The target is an Hpt domain protein from Pirellulaceae.

Target sequence: MNETQKARFSEALSRLAGDEEMLLILADIAIEDLPPMVVHLSEQLADDELTSAAATAHAMKGLLSSFETGTPTSELQALINAARSGNTSEAQALYTKTKPAIEQLLAEIETLVQNNQPS

Starting minibinder: EDEEDLQKQFRYIIQLAILLRATSPEEIREQIANTLHSFMKKLIAGEDPDPVFAEVEKAIDELAEKVAAAA

Co-folded model of the target and the binder:
Amino acid sequence: MNETQKARFSEALSRLAGDEEMLLILADIAIEDLPPMVVHLSEQLADDELTSAAATAHAMKGLLSSFETGTPTSELQALINAARSGNTSEAQALYTKTKPAIEQLLAEIETLVQNNQPS
Amino acid sequence: EDEEDLQKQFRYIIQLAILLRATSPEEIREQIANTLHSFMKKLIAGEDPDPVFAEVEKAIDELAEKVAAAA
Repeated sequence: MNETQKARFSEALSRLAGDEEMLLILADIAIEDLPPMVVHLSEQLADDELTSAAATAHAMKGLLSSFETGTPTSELQALINAARSGNTSEAQALYTKTKPAIEQLLAEIETLVQNNQPS
Repeated sequence: EDEEDLQKQFRYIIQLAILLRATSPEEIREQIANTLHSFMKKLIAGEDPDPVFAEVEKAIDELAEKVAAAA
């Protein structure tokens, strides 16, 4: 990982006892599994499937917490709470606000994988 | 409650990280990655976390034996 990436994910690395290789394995999992979850959450909220939306958002939060525990990951908890409370409009608004930042974090994770491939 | 689940989840991820750092053979490293993938997939699917945590704990014990044997 380069110095910018180490700084960006410094807390995540600290939680893994500095294990860059494990972070990269988690990154491979995230780039495979997270994109479908991003789409499913949009569909679940559009279909008013709030129980499924809460479960998807919780799974997304769990996976993303390996890389970032603050924003945007922390904002998923408000979305989870809104969905569990039956408030579709609030959950949709929270996701519309948060989704671009989740996609940005995912792009940073994809760059981790690309930049750390063998030469 | 969500926070407790995340703490347990991270504990198992850390144990897998320790095993990965301790091993060189690609086949064992792939088994560690597959264990993590299966663990995360089950939690994503909304399975009851208690059996999933018990399952990964057993897999970690088995992987620890393989890592020790390869050392």

All structures and binding effects here are computed estimates that only experiments could confirm.

## Position 20

What does L20->G do in the binder's first helix?

Result: The mutant comes out far behind the starting design in the prediction. L20 rests against target E21, M22 and I25, while the glycine version cannot be placed reliably. Glycine probably costs both nonpolar contact and helix stability.

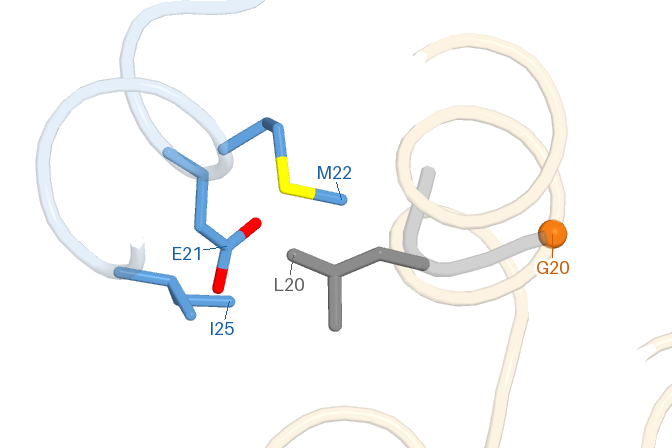
L20->G laid onto the starting pose, with the old side chain gray, the new residue orange and target E21, M22 and I25 blue. In every panel, a dashed line is a polar contact in that particular model; a bond that most other predictions lack is treated as absent in the text.

## Position 36

How does L36->A, in the second helix, fare?

Result: The modelled interaction gets much stronger, and this mutant becomes the parent, the design that further mutations build on. L36 lay against target I25, L26 and I29; alanine meets M22 instead. Binder L6 and F10 also gain contacts with target S65 and T69, respectively, so the smaller side chain may let the whole binder settle better.

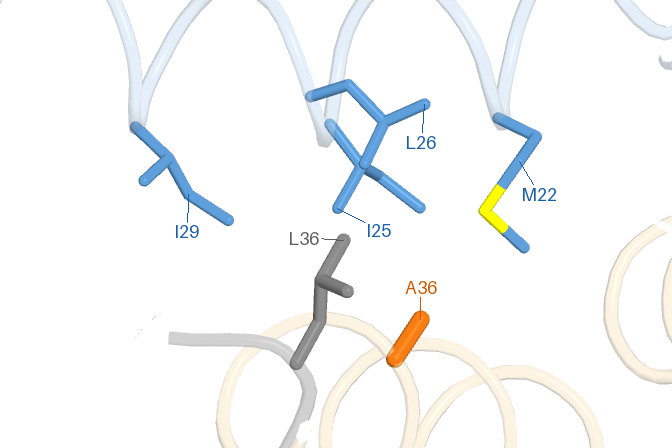
L36->A beside target M22, I25, L26 and I29.

## Positions 9 and 29

What happens when Q9->N is paired with R29->D?

Result: The pair falls far behind in the prediction, with no dependable pose. In the parent, Q9 hydrogen-bonds to the backbone of target G62, and R29 forms a salt bridge with target E21. Asparagine may be too short and aspartate may repel E21, but their effects cannot be separated here.

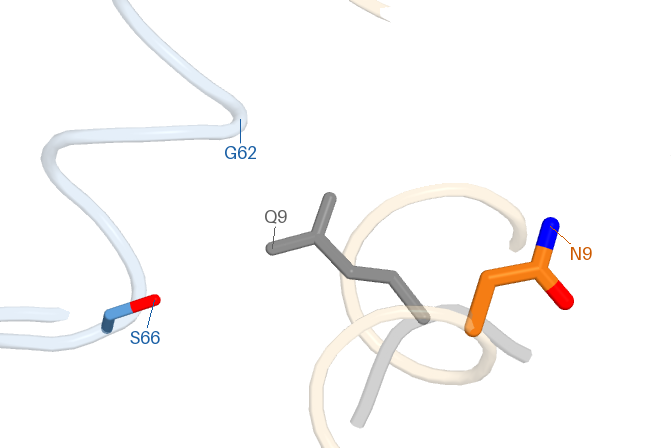
Q9->N laid onto the parent's pose, near target G62 and S66.

## Positions 17 and 21

What about A17->R with R21->M in the first helix?

Result: The modelled interaction gets much weaker, and the binder's placement becomes uncertain. Binder A17 sat against target D19 and M22, while binder R21 hydrogen-bonded to the backbone of the target's own A17. Arginine may crowd the alanine's site, and methionine's side chain cannot donate that hydrogen bond; either could matter.

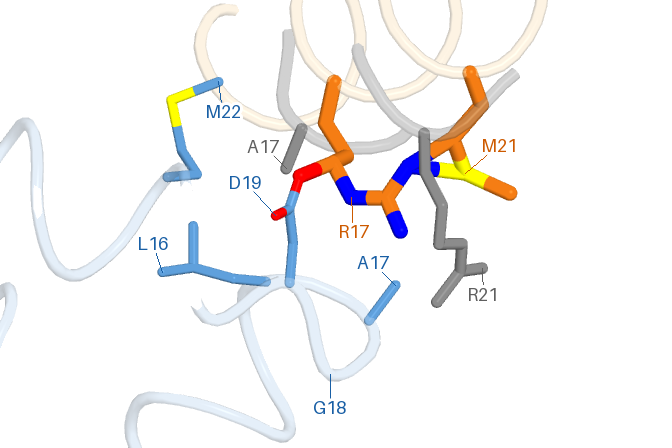
A17->R and R21->M with target L16, A17, G18, D19 and M22.

## Positions 16 and 20

How does the binder respond to L16->E plus L20->K?

Result: It lands far behind the parent in the prediction and has no reliable pose. Binder L16 only grazed target M22, whereas L20 lay against E21 and M22. Charges beside that methionine plausibly spoil a nonpolar contact, though neither mutation is tested alone.

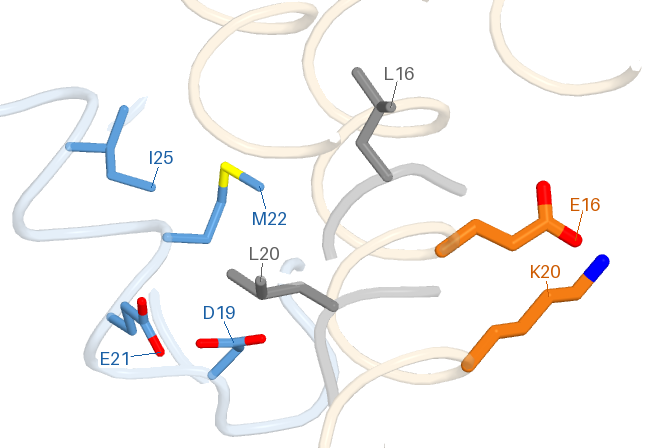
L16->E and L20->K laid onto the parent's pose, near target D19, E21, M22 and I25.

## Position 13

Does I13->L, in the first helix, make a difference?

Result: The mutant comes out behind in the prediction. I13 presses on target L26, but leucine only brushes L26, I29 and L63. The binder shifts, and its Q9 trades a hydrogen bond to the backbone of target G62 for one to A59. The different branching seems to disturb the fit in this parent.

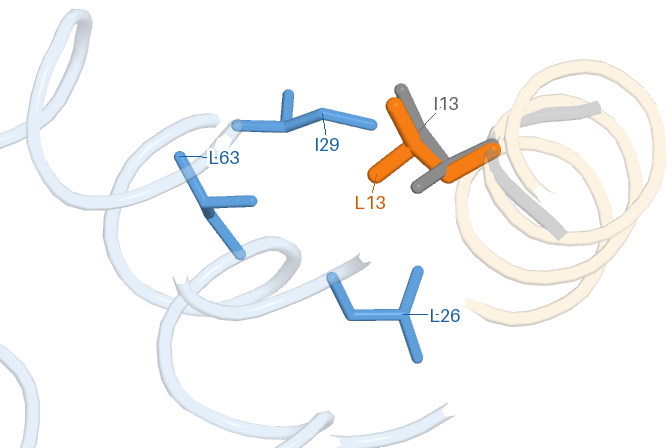
I13->L near target L26, I29 and L63, with the parent laid onto the new pose.

## Position 13 again

What does the larger side chain of I13->W do?

Result: The modelled interaction gets far weaker. Tryptophan reaches target I29 and L63 as well as L26, but the binder moves, losing its Q9 bond to target G62 and its L6 and F10 contacts with target S65. The bulky ring probably gains local contact at the expense of the rest of the helix.

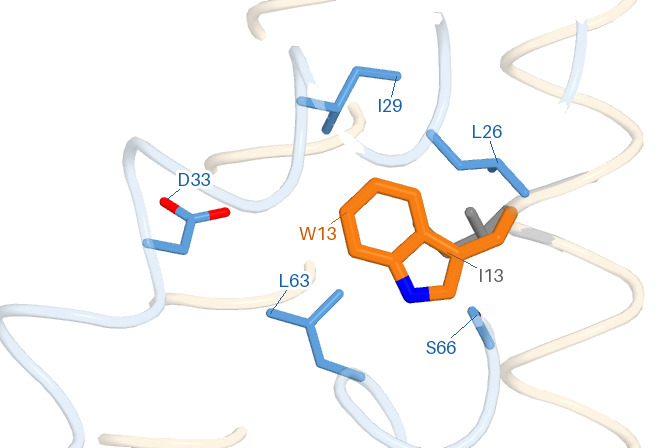
I13->W near target L26, I29, D33, L63 and S66, with the parent laid onto the new pose.

## Position 14

What follows from I14->E in the first helix?

Result: This mutant comes out ahead in the prediction and is the new parent. I14 leaned on target R15, which glutamate hardly touches, and binder D2 loses contact with target H58. The contacts do not explain the gain, although a negative charge may suit the nearby arginine.

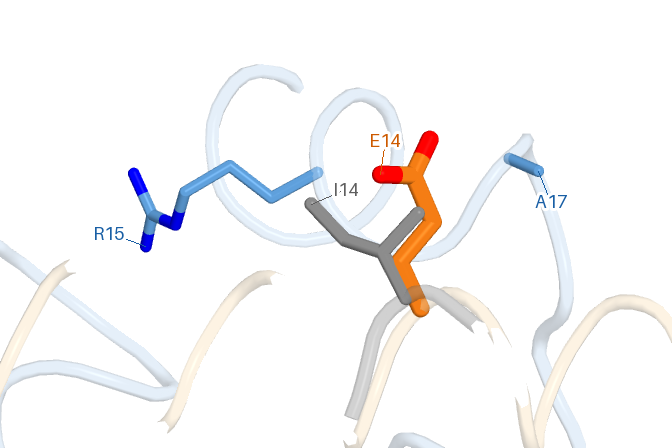
I14->E beside target R15 and A17.

## Positions 6 and 44

How do L6->Y and I44->F, one on each helix, fare together?

Result: The prediction puts them far behind the parent. Tyrosine leaves target S65 for H58, K61 and G62, hydrogen-bonding to H58. Phenylalanine exchanges target D33, M37 and L63 for H58, A59 and G62, and binder M40 loses target L63. The new contacts apparently do not make up for the old, though either mutation could be responsible.

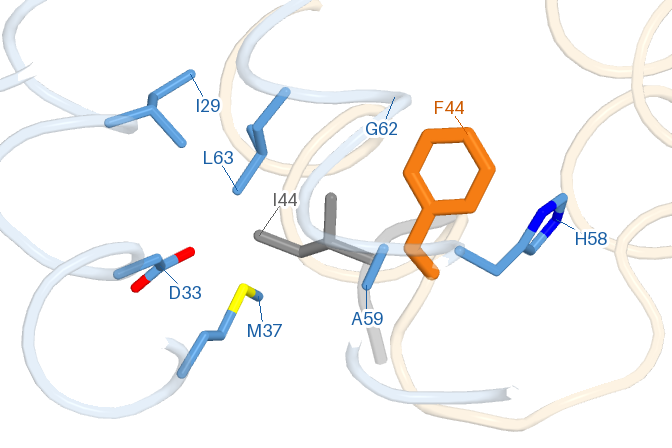
I44->F with target I29, D33, M37, H58, A59, G62 and L63.

## Position 44

What if the only mutation is I44->K?

Result: The modelled interaction becomes much weaker. Isoleucine nestles against target D33, M37 and L63, whereas lysine finds no lasting partner, and binder M40 again loses target L63. Despite the acidic D33, this site seems to prefer a compact nonpolar side chain.

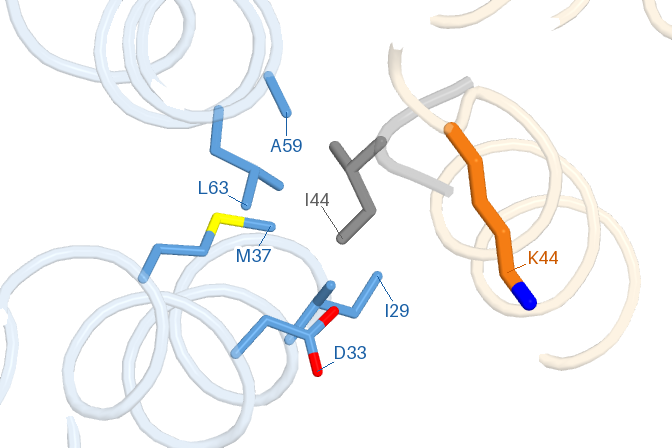
I44->K with target I29, D33, M37, A59 and L63.

## Position 10

What is the effect of F10->I in the first helix?

Result: The mutant ends up behind in the prediction. F10 spans target R15, S65 and T69, while isoleucine merely skims R15. It probably lacks the reach and flat face of the ring.

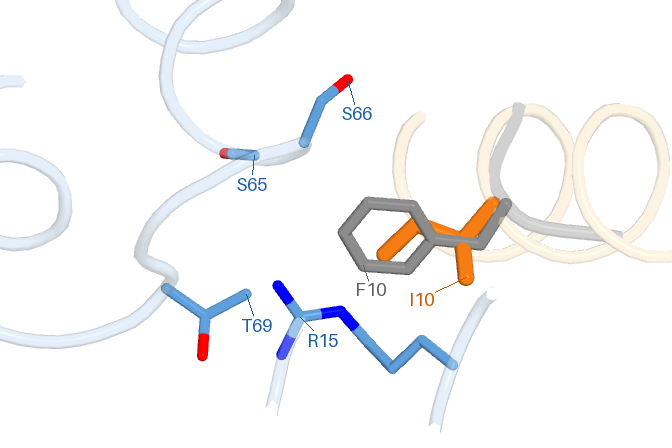
F10->I near target R15, S65, S66 and T69.

## Position 16

How does L16->F, at the edge of the binder's contact face, compare?

Result: The modelled interaction gets weaker. Phenylalanine sits against target M22, which leucine scarcely reached, and binder I13 now meets M22 too. These added contacts leave the decline unexplained.

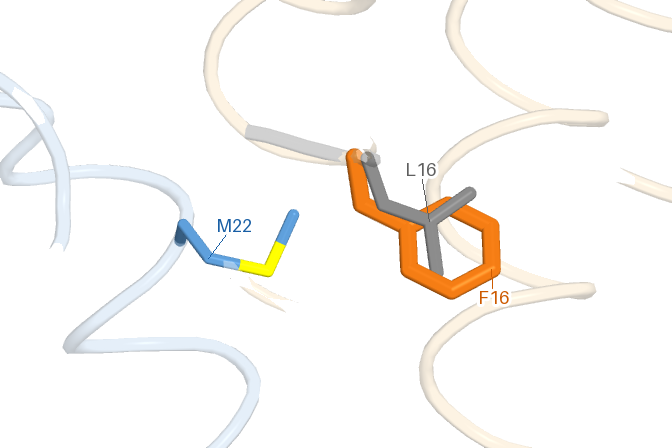
L16->F beside target M22.

## Position 29

What does R29->K do in the second helix?

Result: The mutant is about level with the parent in the prediction, so R29 stays. Lysine keeps the salt bridge to target E21, suggesting that either positive side chain can serve.

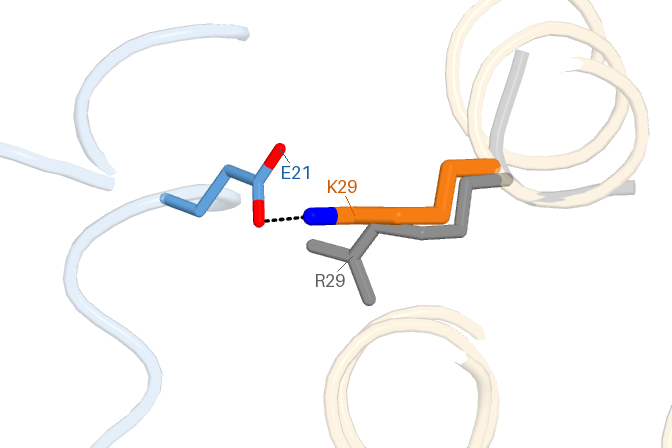
R29->K beside target E21.

## Position 29 again

And what of R29->M?

Result: It comes out far behind in the prediction, without a trustworthy pose. Methionine is long but uncharged, so it cannot form the salt bridge to target E21. Set beside the lysine mutant, this points to positive charge as the important feature.

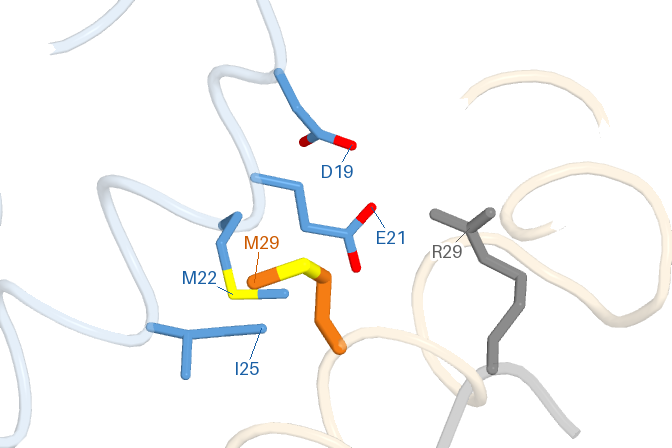
R29->M laid onto the parent's pose, near target D19, E21, M22 and I25.

## Position 10 again

How does F10->H fare?

Result: The modelled interaction is essentially unchanged, and F10 is kept. Histidine still lies against target R15 and S65, giving up T69 but adding a hydrogen bond to S65. Binder E3 also gains a salt bridge with target K61. A flat ring seems to matter more here than nonpolar character.

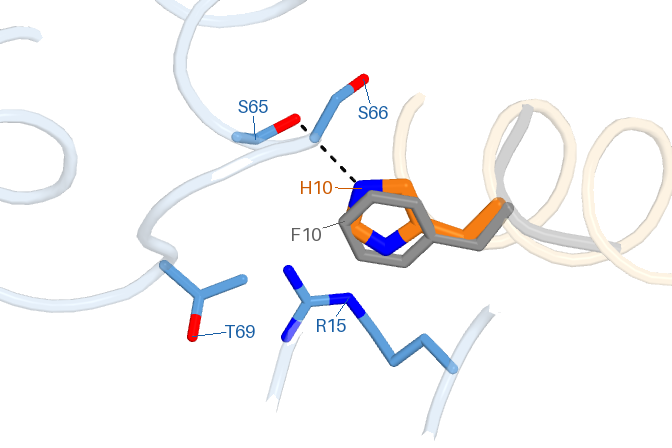
F10->H near target R15, S65, S66 and T69.

## Positions 13 and 37

What happens when I13->L is combined with H37->I in the second helix?

Result: The pair comes out ahead in the prediction, and both mutations are kept. L13 holds the contact with target L26, I37 adds target I25 to the I29 that histidine touched, and binder K41 gains a salt bridge with target E32. Since I13->L alone fell behind on an earlier parent, better nonpolar contact at 37 is a plausible cause, but H37->I is never tested by itself.

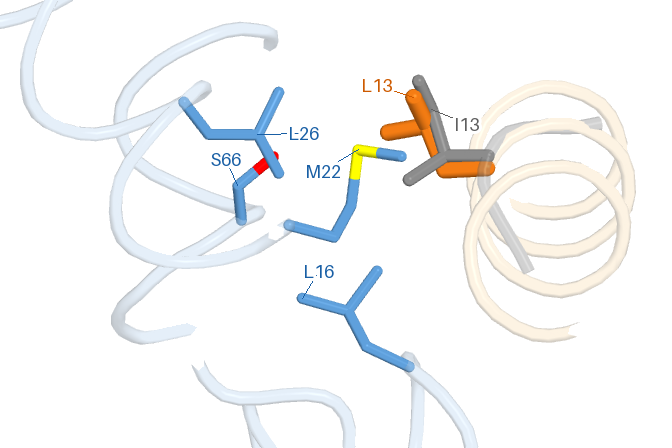
I13->L with target L16, M22, L26 and S66.

## The final design

Which design leads overall in the prediction?

The one carrying I13->L, I14->E, L36->A and H37->I, whose modelled interaction is much stronger than the starting design's and whose interface is predicted with confidence.

Final sequence: EDEEDLQKQFRYLEQLAILLRATSPEEIREQIANTAISFMKKLIAGEDPDPVFAEVEKAIDELAEKVAAAA

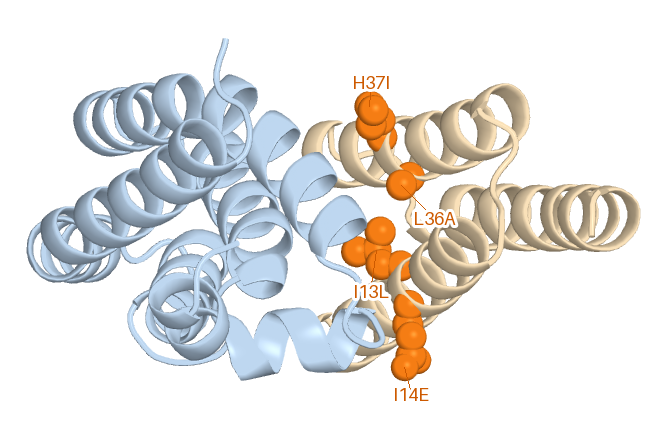
The final complex, with the target pale blue, the binder pale orange and side chains that differ from the start as orange spheres.

## The target's preferences

What does this target want from a binder?

The predictions favor small to medium nonpolar side chains against target M22, I25, L26, I29, M37 and L63. The binder supplies these with A17, L20, A36, M40 and I44, plus L13 and I37 as a pair. Around them, the predictions favor a positive charge at binder position 29 facing target E21, a flat ring at 10 over target R15 and S65, and glutamate over isoleucine at 14. The final model also links binder D2 to target Q77 and R84, Q9 and R21 to the target's backbone, and K41 to target E32 and D33, though none of these is tested singly.

The predictions argue against glycine at binder position 20, leucine at 36, tryptophan at 13, phenylalanine at 16, isoleucine at 10, lysine at 44 and losing the charge at 29. Larger side chains can add contacts and still weaken the modelled interaction, so the fit of both helices appears to count for more than bulk.